Fitting an antibody to the loops of CcmA

How do you grip a surface made largely of loops? This site on CcmA, a cell shape determination protein from Pseudomonadota, mixes greasy methionines, charged arginines and glycines that leave the backbone exposed. A binder must cover the greasy patches without stranding the polar groups beside them.

The target: MESHGGKIEGPFAVDRDLTIHGMVAGQATVRSGCRLVLRGTVTSDLVIEPGAYAAVHGMVNGTVINQGGHVEIHGMVGAVVDTAPSSRTVIAHGAVITRRT

The starting antibody Fv: VH: DVQLQESGPSLVKPSQTLSLTCSVTGDSITNGAWSWIRKFPGNRLEYMGFVTALGLTGYNPSLKSRISITRDTSKNQYYLDLNSVTTEDTATYYCANYELEYWGQGTLVTVSA VL: DIVLTQSPATLSVTPGNSVSLSCRASQSIRNYLHWYQQKSHESPRLLIKYASESVSGIPSRFSGSGSGTDFTLSINSVETEDFGMYFCQQNLNFLYTFGGGTKLEIK

Here is the predicted structure of the unmutated complex.
């Protein structure tokens, strides 16, 4: 799986299978059919399109917005919103959700 | 029923490392995240940083080259190390849960020759 | 970095009167603004969360209002035990910031 360790200016689309160790300064969107492993930081929202996958081990300062994909949250996020019946968000033991929406 | 208590030296010499312990009772530190805050003379509060259940940390940028926050889940304790202190680090140091609802009593640390 | 500016720096009040304390944010923080009281030799005490939400165990004379950048803590009929420092704090970011504080003193 491709890996990225630097700073990315958002908005940023994850349009291939990708591991991010660095930072997305802004919003990140995981496109349908793509897989994200986040070990770094997204400074705003993380959007998961229908049929996308994300594993959040790092941090999302904003909201994880699951529009119909599969999301596993192990790290620290501001908030979580599922917007579709097909949204599958799993909050692992030890994950931190810091704000109420 | 959650209680936090700071412990460590009250006097530290310039250039040394300030090391403090927060002991937590009534909850496991593997739940949620845990903070260090300090209050300077003159009543200014500064959020220093946090550590999460998975060991993720966040540090105030003004401190990030000098600060380390760690934990020992077997002792239900977490720690502050602040390297290369100066007299400007003289403050009352608090530990608290991340939501800042439960605070320790605070410990005054004076940095003086 | 989100700067919170509190005013006034010091507020003198006769017990029984009402007061309002201001906190202004350098950018919109929605309702992610919280108020704390700190009396001499005590730890900070959470008074109001999310701009206006009451906290269990806090007297009803404390209330909060505002959103975005302008926030107010109101104390209706101030009592002598209310003397001390008042701080606002934001949690829009994981690394919190505090306002500079307002000292409430009894006239």

Every structure and binding effect described here is computed, not measured. The prefixes H: and L: mark the binder's heavy and light chains, each numbered sequentially, and unprefixed residues belong to the target. Each design is built on, and compared with, the best design so far.

1. We begin with H:Y98F and L:N91L. H:Tyr98 rests against Met76 and Thr98, while the backbone of L:Asn91 hydrogen-bonds to Arg99. The pair renders the binder less sticky in the prediction. H:Phe98 keeps the same neighbours, but L:Leu91 loses steady contact. Leucine offers the same backbone groups, so its side chain may be unsettling the loop. The starting design stays.

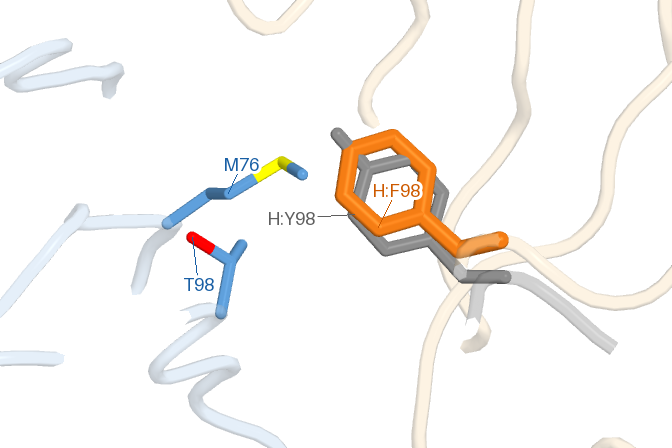
H:Y98F beside Met76 and Thr98, with the old side chain gray, the new one orange and target residues blue. In every panel, a dashed line is a polar contact in that particular model; only those that persist from model to model count as bonds in the text.

2. H:A53N replaces an alanine with no steady contact, and L:Y32F trims the hydroxyl from a ring lying against Arg99. When they are introduced, the modelled complex is tighter. H:Asn53 hydrogen-bonds to the backbone of His74 and Gly94, H:Gly32 gains a backbone bond to Gly94, and L:Phe32 stays on Arg99. An amide suits exposed backbone, which plausibly contributes to the gain. Both replacements carry forward.

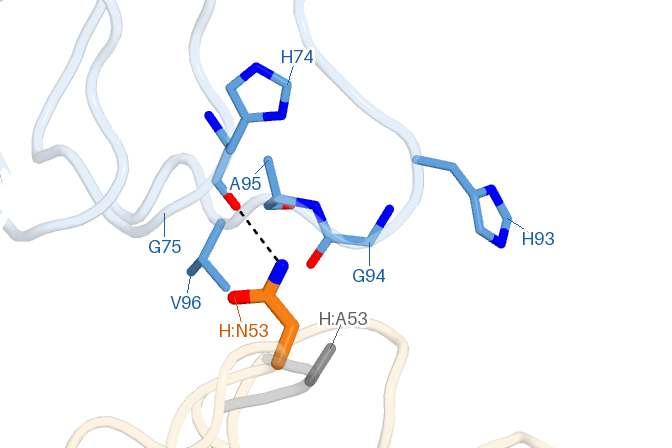
H:A53N with His74, Gly75 and the stretch from His93 to Val96.

3. H:T52N changes a residue touching Met76, and L:Y96L one with no steady hold on the target. Put simply, they are predicted to make the binder stick more tightly. H:Asn52 still touches Met76, and L:Leu96 remains out of steady contact. Nearby, H:Asn53 reaches Val96 and H:Leu54 trades His74 for Gly75. These small adjustments leave the gain unexplained. Both replacements are kept.

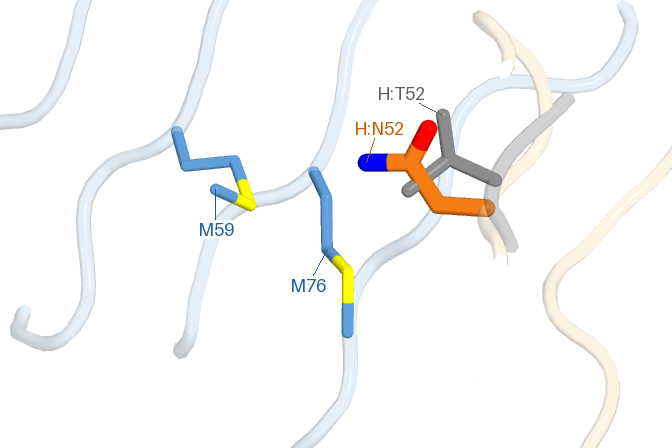
H:T52N near Met59 and Met76.

4. Next come H:N31S, H:F50Y and L:F32Y. H:Asn31 hydrogen-bonds to His93, H:Phe50 covers Met59 and Met76, and L:Phe32 lies against Arg99. The trio renders the binder stickier in the model. The binder resettles, with H:Ser31 only grazing Val96 and L:Tyr32 still on Arg99. H:Tyr50 keeps both methionines and hydrogen-bonds to Thr41, while H:Asn52 now bonds to the backbone of His57 and Gly58. Adding polar anchors while keeping the greasy patch covered probably helps, though the credit cannot be divided. This becomes the best design so far.

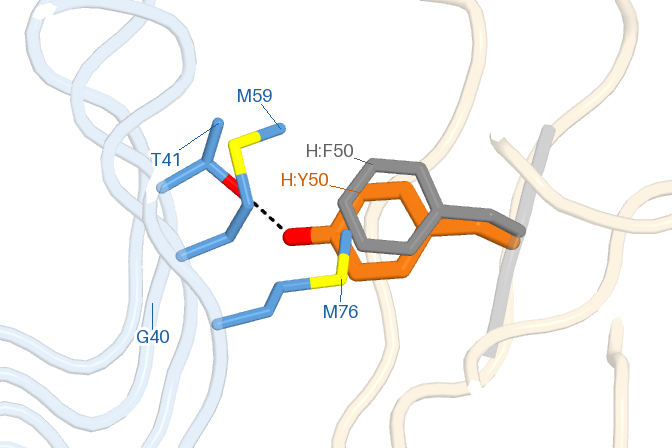
H:F50Y with Gly40, Thr41, Met59 and Met76, the old binder laid onto the new pose.

5. H:E99N removes a negative charge next to Thr98, and L:Y32Q removes the ring against Arg99. With these introduced, the predicted complex is far weaker. No reliable binding arrangement emerges, so there are no new contacts to read. An acid and a flat aromatic face may both suit this arginine-rich stretch. Neither replacement is kept.

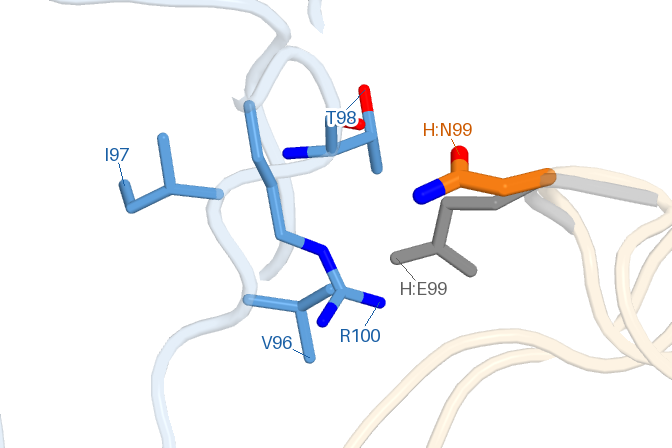
H:E99N beside Val96 through Thr98 and Arg100, the variant laid onto the earlier design's pose.

6. H:N53H and H:L56F put rings into one heavy-chain loop. H:Asn53 bonds to the backbone of His74 and Gly94 and touches Gly75 and Val96, while H:Leu56 meets Arg39, His57 and Gly58. The binder is expected to stick much less tightly. Both rings keep most of those contacts, hydrogen bonds included. However, H:His53 loses Val96, H:Tyr50 loses Met76, and H:Leu54 loses His57 and Gly75. The extra bulk may pry neighbours away, and the pair is dropped.

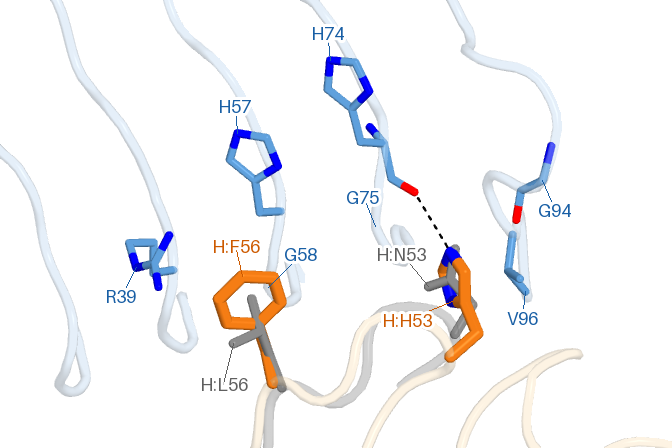
H:N53H and H:L56F among Arg39, His57, Gly58, His74, Gly75, Gly94 and Val96.

7. H:A33I enlarges an alanine touching Met76, and H:N53Y replaces the amide bridging His74 and Gly94. In the prediction, they render the binder far less sticky. The model cannot place it with confidence. Crowding is a reasonable guess, since both original side chains already reach the target. The best design so far stands.

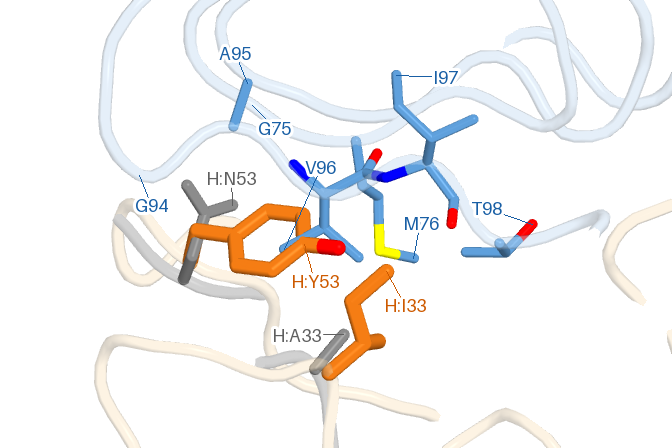
H:N53Y and H:A33I near Gly75, Met76 and Gly94 through Thr98, the variant laid onto the earlier design's pose.

8. H:N53Q lengthens that bridging amide, L:Y32D puts an acid in place of the ring on Arg99, and L:L96N changes a leucine that just brushes Asn61. When all three are introduced, the computed complex is much weaker. Its geometry is uncertain. Glutamine may overreach, and an opposite charge may not make up for a ring's broad contact with arginine. All three are discarded.

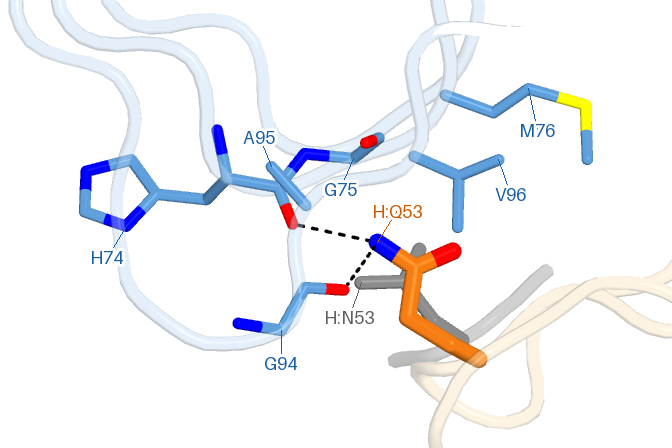
H:N53Q with His74 through Met76 and Gly94 through Val96.

9. H:Y50F removes the hydroxyl bonded to Thr41 from the ring covering the methionines, and H:L56N makes the contact with Arg39, His57 and Gly58 polar. Put simply, the binder is predicted to stick far less tightly. It shifts, neither new residue holds a steady contact, and H:Asn52 loses its bonds to the target backbone. Phenylalanine covered the methionines in earlier designs, so the disruption probably involves more than the hydroxyl. Neither replacement stays.

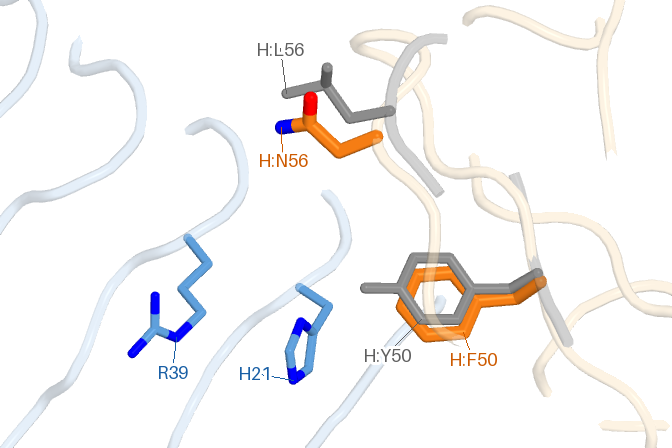
H:Y50F and H:L56N with His21 and Arg39, the old binder laid onto the new pose.

10. H:Y50F now comes with H:N52M, replacing the groups that hydrogen-bond to Thr41 and to the His57 and Gly58 backbone. This renders the modelled binder much less sticky. In a shifted arrangement, H:Phe50 covers both methionines and H:Met52 nestles against Gly75, Met76 and Val96. The old hydrogen bonds are gone, as is the one from H:Asn53 to His74. Greasy contact seems a poor substitute for those anchors, and the pair is set aside.

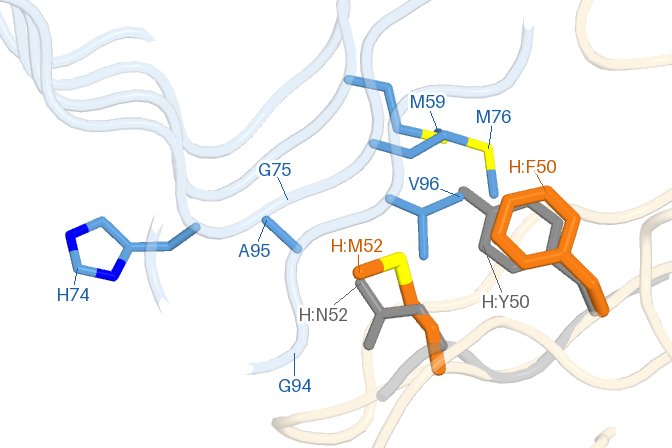
H:N52M and H:Y50F among Met59, His74 through Met76 and Gly94 through Val96, the old binder laid onto the new pose.

11. H:N53E puts a charge where the amide meets His74 and Gly94. L:Y50H shrinks a tyrosine that lies against Arg100 and bonds to its backbone. With these introduced, the complex is predicted to be far weaker. No dependable placement is found. A charged glutamate cannot donate hydrogen bonds to backbone carbonyls, and histidine has less reach than tyrosine, so either could be responsible. Both are dropped.

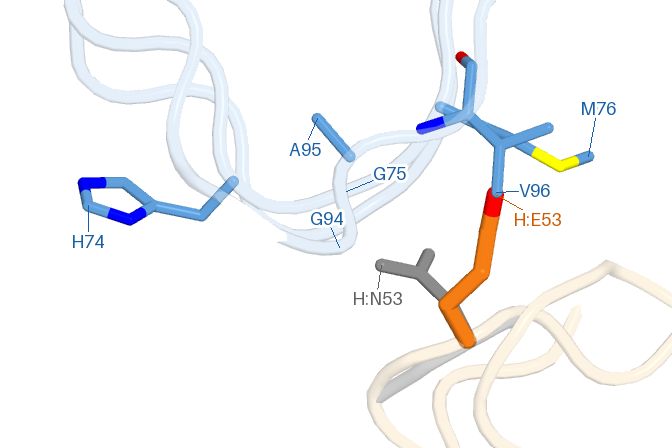
H:N53E with His74 through Met76 and Gly94 through Val96, the variant laid onto the earlier design's pose.

12. H:E101L changes a residue without steady contact. L:F94L replaces a ring touching Met23, Thr43, Met59 and Asn61, at a position that also pairs backbones with Thr43. The binder is expected to stick much less tightly. H:Leu101 stays clear of the target, while L:Leu94 exchanges Met23 and Thr43 for Met76 and Thr98. H:Tyr50 and H:Asn52 lose their hydrogen bonds, suggesting that the ring helps position the heavy chain too. The replacements are not kept.

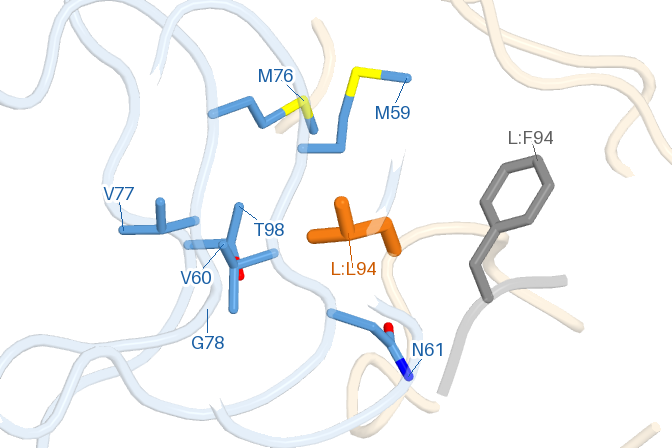
L:F94L with Met59 through Asn61, Met76 through Gly78 and Thr98, the old binder laid onto the new pose.

13. H:Y50H alters the ring spanning Thr41, Met59 and Met76, and L:L96E charges the position grazing Asn61. Together they render the binder far less sticky in the model. Where it sits is unclear. A smaller, more polar ring may cover methionine poorly, and glutamate may be costly to bury. The best design so far is unchanged.

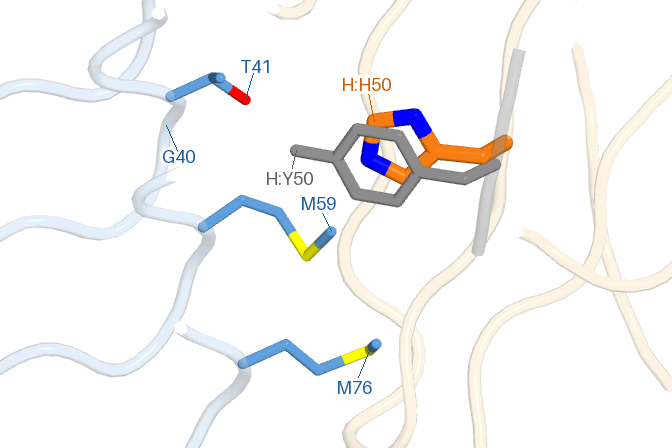
H:Y50H beside Gly40, Thr41, Met59 and Met76.

14. Here the replacements are H:N52S, H:Y59W and H:Y98E. H:Asn52 bonds to the His57 and Gly58 backbone, H:Tyr59 skims Met23, and H:Tyr98 bonds to Asn61 while resting on Met76 and Thr98. When they are introduced, the predicted complex is much weaker. The model offers no trustworthy arrangement. Serine may be too short for the backbone bonds, and an acid is an unlikely partner for Met76. None carries forward.

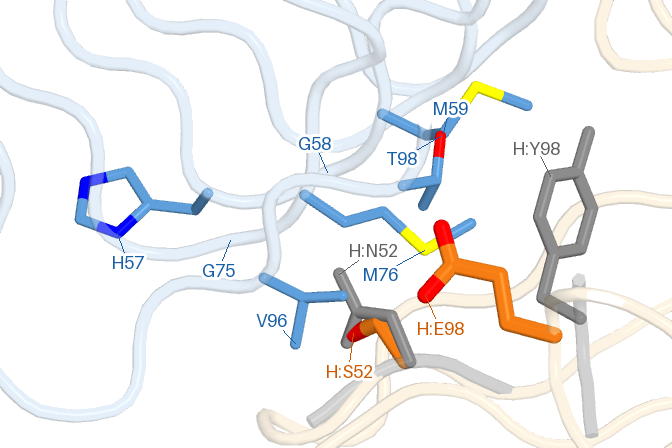
H:Y98E and H:N52S among His57 through Met59, Gly75, Met76, Val96 and Thr98, the variant laid onto the earlier design's pose.

15. L:Y50P replaces the tyrosine on Arg100, and L:N91Q lengthens a residue whose backbone bonds to Asn61 and Arg99. Put simply, they are predicted to make the binder stick far less tightly. L:Pro50 makes no steady contact, and L:Gln91 retains only the Arg99 bond. Proline has neither the aromatic face nor the hydroxyl, which likely accounts for part of the loss. Both are discarded.

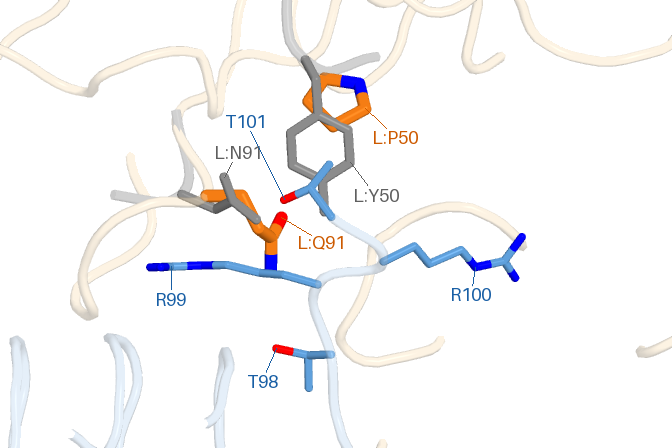
L:N91Q and L:Y50P beside Thr98 through Thr101.

16. H:L54I moves the branch point of a side chain touching His57, His74 and Gly75, while L:Y50W enlarges the ring on Arg100. The pair renders the binder much less sticky in the prediction. H:Ile54 keeps only His57, and L:Trp50 lies against Arg99 instead, without the bond to Arg100. Shape appears to matter even within a chemical class. Neither replacement is kept.

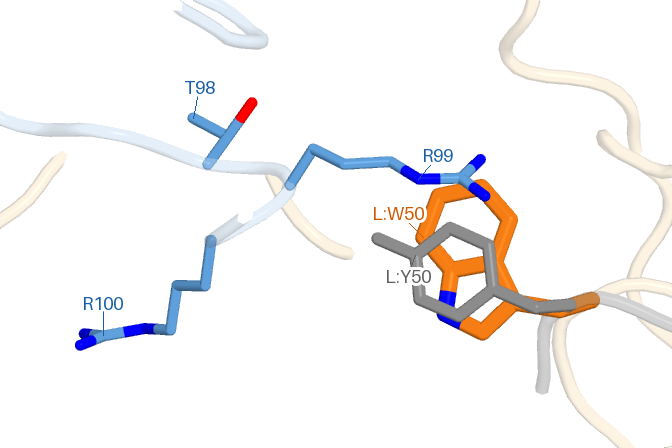
L:Y50W beside Thr98, Arg99 and Arg100.

The best overall is design 4, predicted to bind far better than the start, with a confidently modelled interface. It carries H:N31S, H:F50Y, H:T52N, H:A53N and L:Y96L, with the original L:Tyr32 restored.

Its sequence: VH: DVQLQESGPSLVKPSQTLSLTCSVTGDSITSGAWSWIRKFPGNRLEYMGYVNNLGLTGYNPSLKSRISITRDTSKNQYYLDLNSVTTEDTATYYCANYELEYWGQGTLVTVSA VL: DIVLTQSPATLSVTPGNSVSLSCRASQSIRNYLHWYQQKSHESPRLLIKYASESVSGIPSRFSGSGSGTDFTLSINSVETEDFGMYFCQQNLNFLLTFGGGTKLEIK

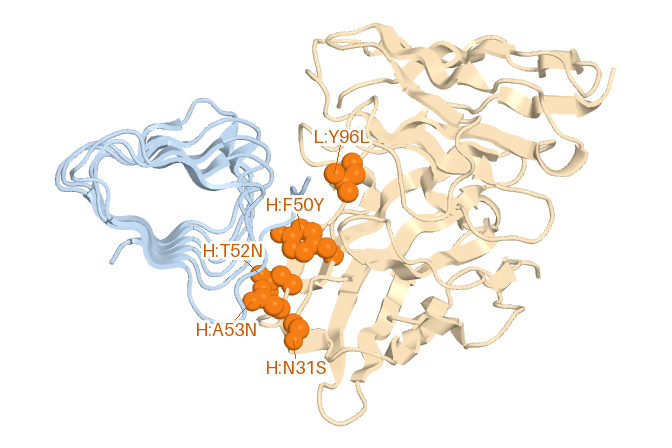
The final complex, with the target pale blue, the binder pale orange and side chains that differ from the start as orange spheres.

So what does this target want? Because replacements came in groups, single-position preferences are inferences. Over Met59 and Met76, the predictions favor aromatic cover from H:Tyr50, H:Tyr98 and L:Phe94, with the tyrosines also bonding to Thr41 and Asn61. Against the exposed backbone they favor short, neutral amides, H:Asn52 and H:Asn53, supported by H:Leu54, H:Leu56 and a small H:Ala33. At Arg99 they favor a ring at L:32, either tyrosine or phenylalanine, plus backbone bonds from L:Asn91 and L:Leu92. L:Tyr50 holds Arg100, with H:Glu99 nearby on Thr98.

They argue against adding bulk or charge at H:53, trading polar anchors for grease, putting charges near the methionines, and stripping away the rings that meet the arginines.